# Substitutions in a minibinder against a bacterial Fe-S hydro-lyase domain

The target is a bacterial Fe-S hydro-lyase tartrate dehydratase beta-type catalytic domain-containing protein.

Target sequence: MNNFLKLKIGDEILLNGAVFTLRDRAHLFLLKNEFPKIRNSIIFHCGPLLAGDEIISAGPTTSARFNSYTPELIEKYSIRAIIGKGGMDDNVLKKMRGKVVYFSAIGGAGALYAKCMKVIHVYKRVFGMAEAIWELEVKDFPVIVTMDAWGNSLHKEILEQSFLQSL

Starting binder: SKAAEYRHQAASLLYDEARGKELVKKFAEKVADDDDDDDDEDAVALKVLRQPIRKLTKLVKLFRRERRREERQ

In silico complex, binder last:
Amino acid sequence: MNNFLKLKIGDEILLNGAVFTLRDRAHLFLLKNEFPKIRNSIIFHCGPLLAGDEIISAGPTTSARFNSYTPELIEKYSIRAIIGKGGMDDNVLKKMRGKVVYFSAIGGAGALYAKCMKVIHVYKRVFGMAEAIWELEVKDFPVIVTMDAWGNSLHKEILEQSFLQSL
Amino acid sequence: SKAAEYRHQAASLLYDEARGKELVKKFAEKVADDDDDDDDEDAVALKVLRQPIRKLTKLVKLFRRERRREERQ
């Protein structure tokens, strides 16, 4: 199991291994129920589009939608990393410290990202295709660290620099 | 300032999905024009996806370096 905790904002990597997709219904389910398979895993903020077993599109969705769920989810399941877009808030950043790295993927590239992944399993398919928990194997999945386990957030630094420039 | 310019460009790639789509299309067209029929589709997809990530990585490093320089001033 690779140690992401040494990564810093600005580091790019190619991810390999299993990730679990989570949107709104999946987050709620995980908070109210036990789902041991997701322990020590990588979460991907994504509602994929599939045809049968073939992934047609699997790009990131906006992570800020999940700010309220994520501190508890990190603690409950010992989440190792989060993949999304747009970053997450300070409450999430605080909980990430020493535990979690957040990777940004490029929005609008879902069809290309689908080429890097295949379905291992699906859970809670009754939630609908986009809302189900998809266990995906990713191969050479390109991402950049934009929030690290050291307490740094590129998203926050961008906002602070904008404020300082306006003085 | 240079930090502000790098910040703006980085923010565009991080937050503007339309800009991300535009760049991915441009890189995909460039790779297809230079590509022959022997290239693996997965290798082509990786090549295309890596470009906006590499661009963002460079912008982040430049932004952080220039911000630190300006803070020392």
């Amino acid at each position: 199991m690779n140690n992401f905790l040494k990564l810093k904002i600005g580091d790019e990597i190619l991810l390999n291994g299993a990730v679990f997709t989570l949107r709104d219904r999946a987050h709620l389910f995980l908070l109210k129920n036990e789902f041991p398979k997701i322990r020590n895993s990588i979460i991907f903020h994504c509602g994929p589009l599939l045809a049968g077993d073939e992934i047609i599109s699997a790009g990131p969705t906006t992570s800020a939608r999940f700010n309220s769920y994520t501190p508890e989810l990190i603690e409950k399941y010992s989440i190792r990393a989060i993949i999304g877009k747009g970053g997450m808030d300070d409450n999430v950043l605080k909980k990430m410290r020493g535990k979690v790295v957040y990777f940004s993927a490029i929005g609008g590239a879902g069809a290309l990202y689908a080429k890097c992944m295949k379905v291992i399993h699906v859970y809670k398919r009754v939630f609908g295709m986009a809302e189900a928990i998809w266990e995906l194997e990713v191969k050479d999945f390109p991402v950049i660290v934009t929030m690290d386990a050291w307490g740094n957030s590129l998203h926050k630094e961008i906002l602070e620099q904008s404020f300082l420039q306006s003085l | 300032s240079k930090a502000a310019e790098y910040r703006h460009q980085a923010a565009s790639l991080l937050y503007d999905e339309a800009r991300g789509k535009e760049l991915v299309k441009k890189f995909a067209e460039k790779v297809a024009d230079d590509d022959d029929d022997d290239d693996d589709e997965d290798a082509v997809a990786l090549k295309v996806l890596r470009q906006p990530i590499r661009k963002l990585t460079k912008l982040v490093k430049l932004f952080r370096r220039e911000r630190r320089r300006e803070e020392r001033q």

All structures and binding outcomes here are computed, and none has been tested experimentally.

## R to F at position 7, R to Q at position 64

True or false: F7 and Q64 raise the starting binder's predicted affinity? False; it falls sharply.

Binder R7 lies against target I158, Q161 and S162, while R64 touches target I9 and forms a salt bridge with E157. Losing these arginines may cost both packing and charge pairing, but the variant has no reliable modeled placement to confirm this. The starting design remains the parent, the best design so far, on which each variant is built.

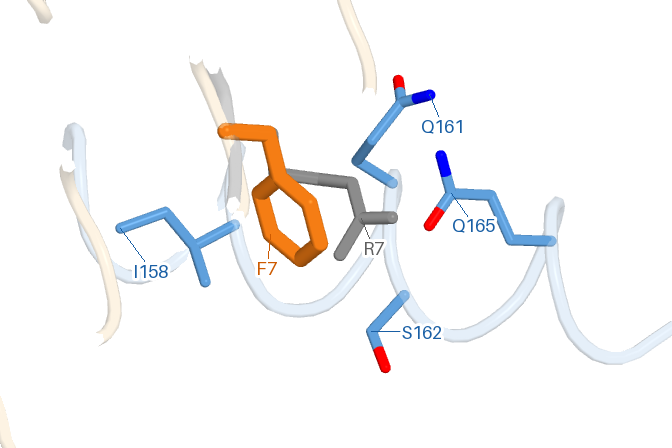
R to F at position 7, with the old side chain gray, the new one orange, and target I158, Q161, S162 and Q165 blue. Here and below, any dashes link polar atoms that lie close in one sampled model; a bond that most other predictions lack is treated as absent in the text.

## E to D at position 17, P to M at position 52

Given D17 and M52, is the binder expected to hold the target more firmly? Yes, far more firmly, and this variant becomes the parent.

The shorter D17 keeps the salt bridge to target K85 and the packing against G107 and G108. Binder M52 meets target I106, as proline does. These similar contacts do not explain the gain. Removing proline may steady helix 3, though neither substitution is tested alone.

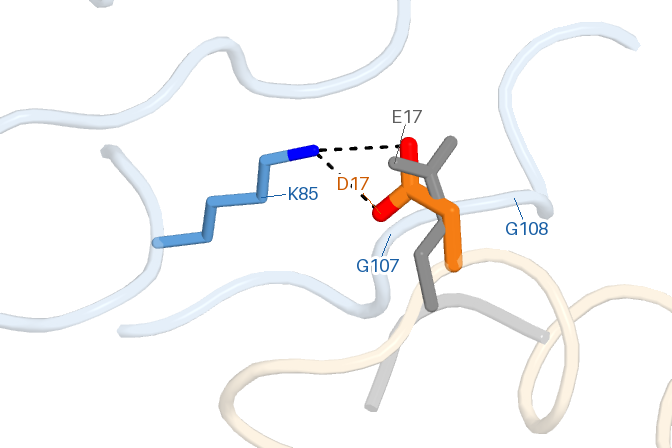
E to D at position 17, beside target K85, G107 and G108.

## L to Y at position 14, M to F at position 52

Is the variant with Y14 and F52 predicted to improve on the parent? No, it is a large step backward.

Binder L14 only grazes its target neighbors, including S104, T146 and L154, while M52 rests on target I106. Rigid aromatic rings may fit these spaces poorly, but no dependable bound structure emerges to show it.

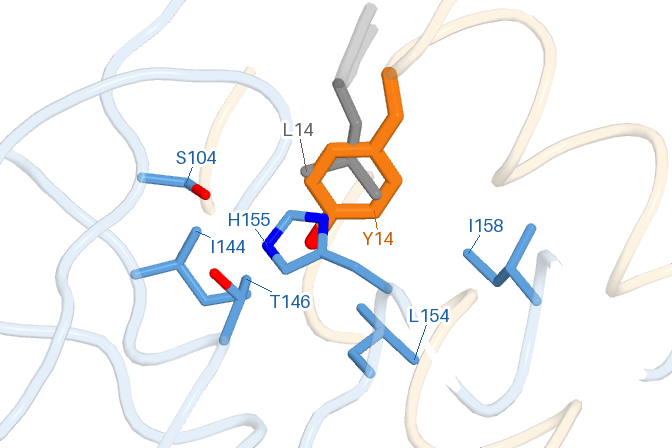
L to Y at position 14, near target S104, T146, L154 and H155.

## D to R at position 17, T to N at position 57

Imagine the parent with R17 and N57: how does its predicted affinity compare? It is roughly unchanged, so the parent stays.

Reversing the charge at binder position 17 removes the salt bridge to target K85, leaving contact with G108. Binder N57 keeps threonine's hydrogen bond to target E12, loses I144 and adds a hydrogen bond to the G10 backbone. Either these effects offset each other or the salt bridge matters little.

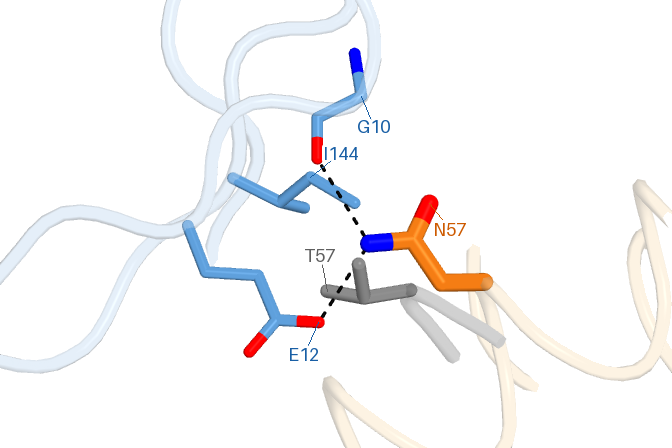
T to N at position 57, with target G10, E12 and I144.

## L to S at position 56, R to L at position 67

True or false: S56 and L67 strengthen predicted binding? False; it weakens greatly.

In the parent, L56 covers target I144 and R67 pairs with target E157. Serine offers little hydrophobic surface, and leucine cannot form a salt bridge. Either loss could matter, but the variant's position on the target is too uncertain to tell.

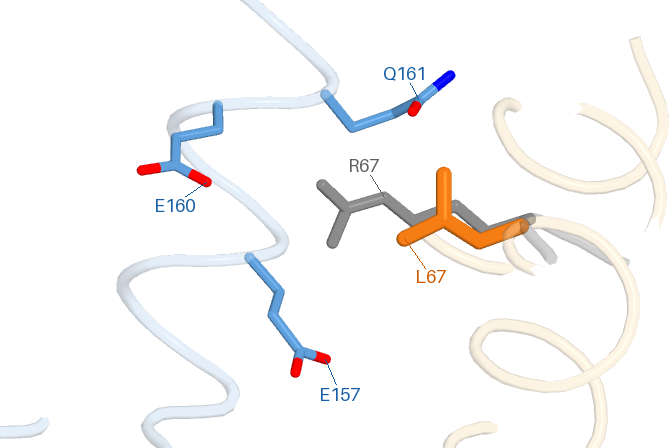
R to L at position 67, near target E157, E160 and Q161.

## Y to F at position 15, L to N at position 56, R to G at position 64

With F15, N56 and G64, is the binder expected to grip more firmly? No, much less firmly.

The substitutions remove the hydroxyl that can bond to target H155, the leucine against target I144 and the charge facing target E157. Glycine may also loosen helix 3. Without a trustworthy model of this complex, the cause stays open.

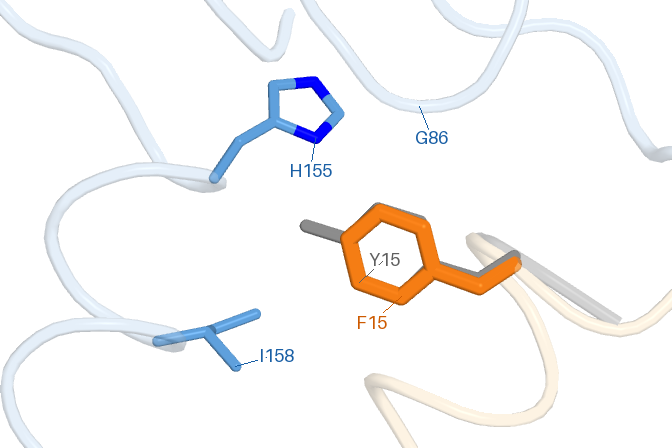
Y to F at position 15, beside target G86, H155 and I158.

## Y to F at position 15, V to M at position 24

Does pairing F15 with M24 give a predicted improvement? No, it is a step backward.

Binder F15 touches target G86, H155 and L159 but lacks tyrosine's hydrogen bond to H155. Binder M24 meets target I106, whereas valine sits on A109 and L112. Binder D17 also loses its contacts, and D16 takes over the pairing with target K85. This suggests that the segment shifts to a poorer fit, through either substitution or both.

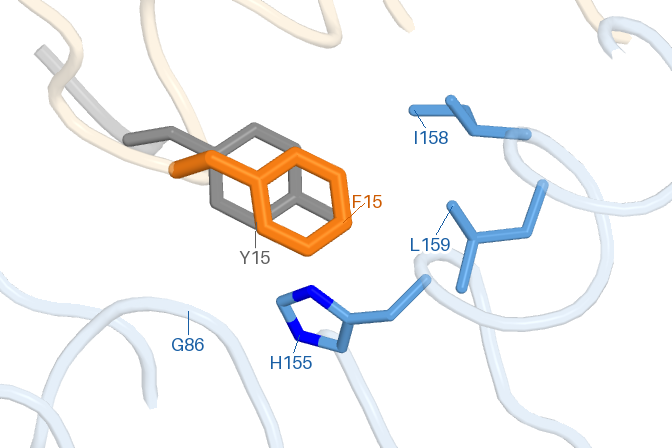
Y to F at position 15, among target G86, H155, I158 and L159.

## F to Y at position 27, D to T at position 40, T to V at position 57

Picture the parent carrying Y27, T40 and V57: where does its predicted affinity stand? It is higher, and all three substitutions carry forward.

Binder positions 27 and 40 make no lasting target contact before or after. V57 gives up threonine's hydrogen bond to target E12 but lies against E12 and I144, and binder R50 regains a salt bridge to E12. Nonpolar valine plausibly suits the surface of I144, although the other substitutions may contribute indirectly.

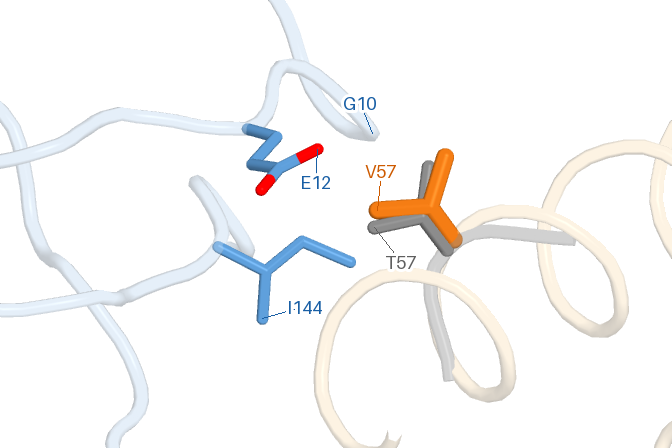
T to V at position 57, with target G10, E12 and I144.

## D to T at position 17, A to Q at position 45

True or false: T17 and Q45 boost computed affinity? False; it drops steeply.

Neutral T17 makes a hydrogen bond to target K85 in place of the salt bridge. Binder Q45 keeps alanine's contact with target L112 but loses K115, whose salt bridge moves from binder E41 to D42. Binder L46 also leaves target D140 and P142. Since the R17 variant tolerates losing the K85 bridge, extra bulk at position 45 is a reasonable but unproven suspect.

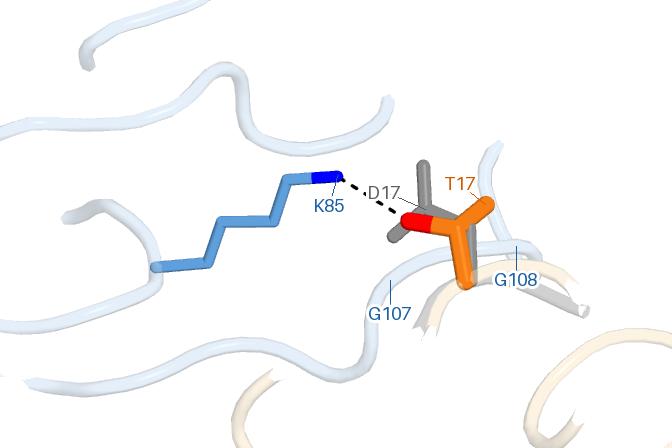
D to T at position 17, beside target K85, G107 and G108.

## A to T at position 4, R to E at position 50, L to A at position 56

Would T4, E50 and A56 give a firmer modeled hold? No, a far weaker one.

Binder T4 loses alanine's faint contact with target Q165, and A56 no longer reaches target I144. Binder E50 still lies on target L14 and P142, but salt bridges to target E12 vanish from both position 50 and binder R54. Charge repulsion and lost hydrophobic packing are both plausible costs.

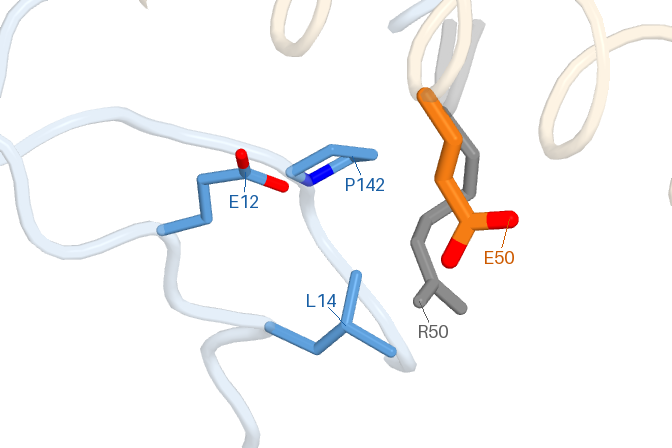
R to E at position 50, near target E12, L14 and P142.

## A to V at position 10, R to A at position 19

Is the variant with V10 and A19 expected to outperform the parent? Yes, it is a predicted improvement and becomes the new parent.

Binder V10 brushes target L154 and I158, where alanine has no steady contact, and position 19 stays clear of the target. Binder L14 gains a backbone hydrogen bond with target G86 and contact with L154, while binder L56 reaches target I106. The benefit may come from neighbors settling more closely, with neither substitution isolated.

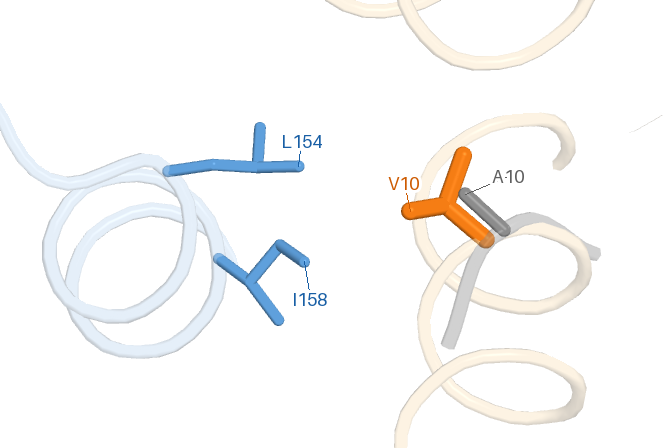
A to V at position 10, with target L154 and I158.

## L to K at position 46, R to H at position 64

Suppose only K46 and H64 distinguish a variant from the parent: how does predicted affinity compare? It is similar, and the parent stays.

Binder position 46 trades target D140 for C116. H64 forms a hydrogen bond to target E157, replacing arginine's salt bridge and I9 contact, and binder R67 loses its bridge to target E160. A polar contact at position 64 appears adequate here.

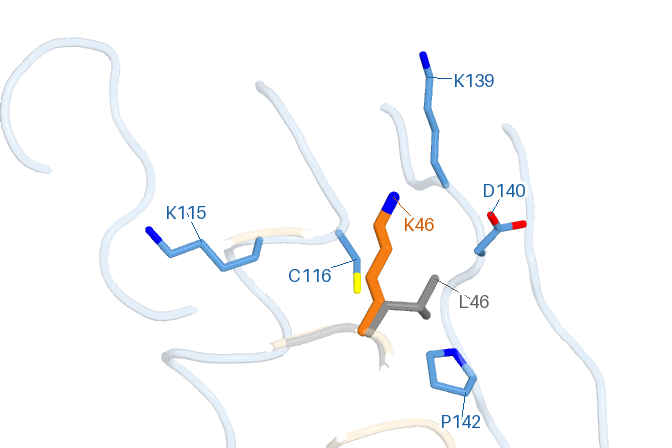
L to K at position 46, near target C116, D140 and P142.

## E to A at position 22, L to K at position 46, R to H at position 64

True or false: A22 together with K46 and H64 lifts predicted affinity? False; it stays level.

Binder K46 again meets target C116, and H64 again bonds to target E157. Neither glutamate nor alanine at binder position 22 steadily touches the target, consistent with that substitution adding little.

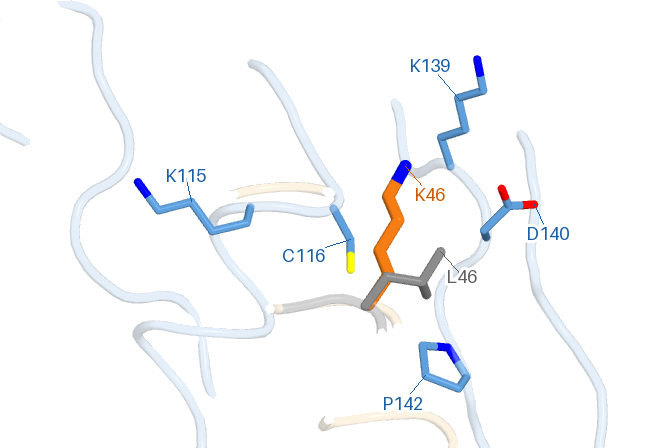
L to K at position 46, beside target K115, C116 and D140.

## D to P at position 36, L to K at position 46

With P36 and K46, is the binder predicted to hold on more firmly? No, about as firmly as before.

Binder position 36 lies in a loop without lasting target contact, where proline is probably easier to accommodate than in a helix. K46 repeats its switch from target D140 to C116, again without evident benefit.

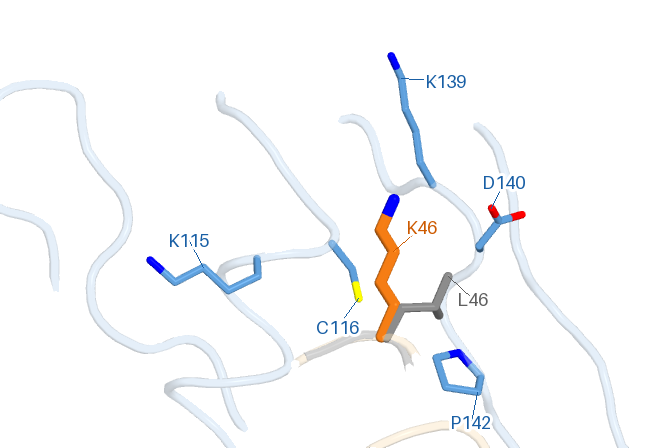
L to K at position 46, with target C116, K139 and D140.

## F to Q at position 63, R to Y at position 67

Do Q63 and Y67 make a predicted advance on the parent? No, the two designs are roughly equal.

Binder F63 spans target L154, E157, I158 and Q161, whereas glutamine forms a hydrogen bond to Q161. Binder Y67 also meets target Q161, giving up arginine's bridges to E157 and E160. New contacts, including a hydrogen bond from binder R7 to target Q165, may compensate.

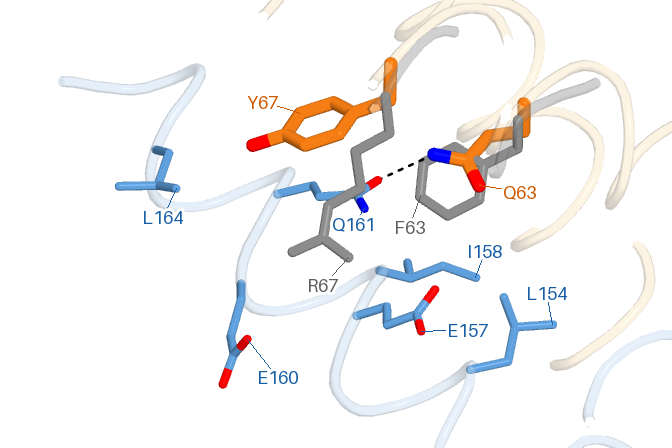
F to Q at position 63 and R to Y at position 67, along target L154, E157, E160 and Q161.

## S to Q at position 1, V to W at position 10, F to Q at position 63

Imagine the parent with Q1, W10 and Q63: what happens to computed affinity? It is much lower.

Binder Q1 loses serine's hydrogen bond to target Q165. W10 presses against target L154 and I158, while binder L14 loses L154 and Q63 merely skims target E157. Because Q63 is tolerated alongside Y67, crowding by tryptophan is a plausible cause, though the substitutions may act together.

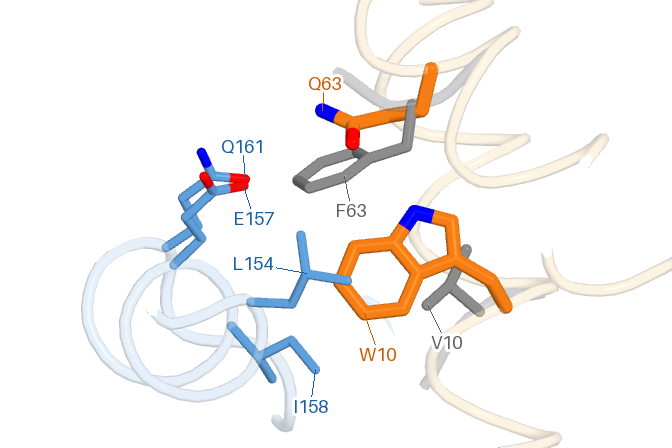
F to Q at position 63 and V to W at position 10, around target L154, E157, I158 and Q161.

## L to D at position 14, V to W at position 24

True or false: D14 and W24 increase predicted affinity? False; it decreases.

Binder D14 forms hydrogen bonds with target S104 and the G86 backbone but loses leucine's packing on L154. Binder W24 keeps target L112 and exchanges A109 for A111, and binder Y15 loses its bond to target H155. The new hydrogen bonds may not repay the cost of partly burying a charge, and tryptophan may be too large.

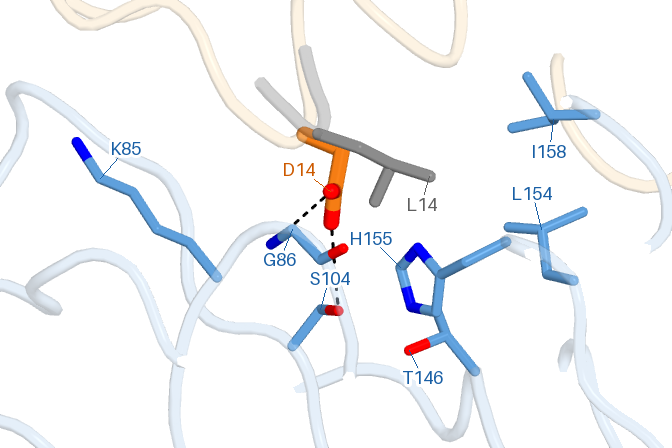
L to D at position 14, among target G86, S104, L154 and H155.

## A to N at position 4, I to R at position 53, L to Y at position 56

Would N4, R53 and Y56 tighten the predicted hold? No, it becomes far looser.

Binder N4 still meets target Q165, and Y56 still meets target I106 and I144. Binder R53 gains a salt bridge to target E12 and a hydrogen bond to the I13 backbone, but loses isoleucine's contacts with I106 and V143. Binder R50 also leaves target L14 and P142. Larger, more polar side chains probably disturb this hydrophobic patch.

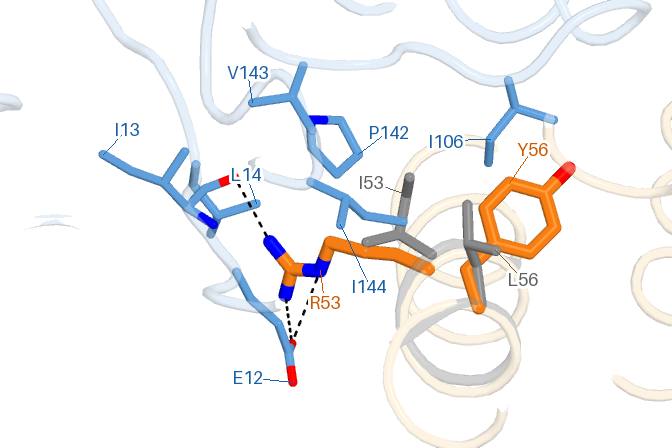
I to R at position 53 and L to Y at position 56, with target E12, I106, P142 and I144.

## The substitutions carried forward

The best design is the variant that introduces V10 and A19, inheriting D17, Y27, T40, M52 and V57. It is predicted to bind far better than the start, with a confidently modeled interface.

Final binder: SKAAEYRHQVASLLYDDAAGKELVKKYAEKVADDDDDDDTEDAVALKVLRQMIRKLVKLVKLFRRERRREERQ

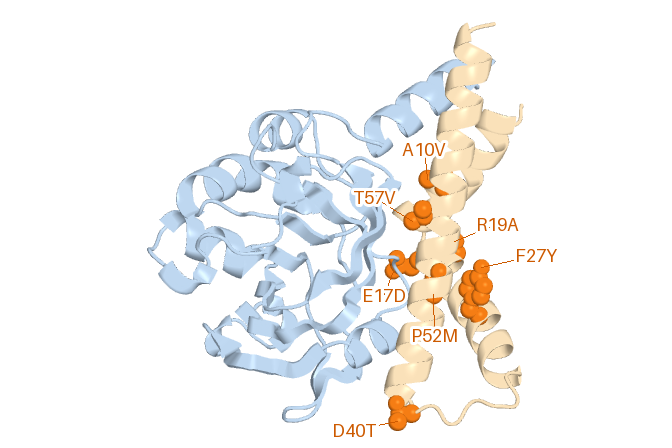
The whole final complex, with the target pale blue, the binder pale orange and side chains that differ from the start as orange spheres.

Because substitutions always come in groups, preferences at single positions are inferences. The predictions favor a nonpolar face on binder helix 3: A45, V48 and L49 against target L112, then M52, I53, L56, V57 and V60 across target I106, P142 and I144. Every variant replacing L56 fares far worse.

Elsewhere on the binder, they favor moderate hydrophobic side chains at positions 10, 14 and 24, Y15 bonding to target H155, and D17 near target K85. Binder R7 lies along target I158 and Q161, R50 sits near target E12, and R64 and R67 face target E157. Some variants lose the salt bridges at positions 17, 64 or 67 at little predicted cost, and positions 22, 36 and 46 also appear tolerant.

The predictions argue against proline within helix 3, an acid at position 50, added bulk at positions 14, 24 or 45, tryptophan at position 10, and trading the hydrophobic packing at positions 14, 53 and 56 for polar contacts.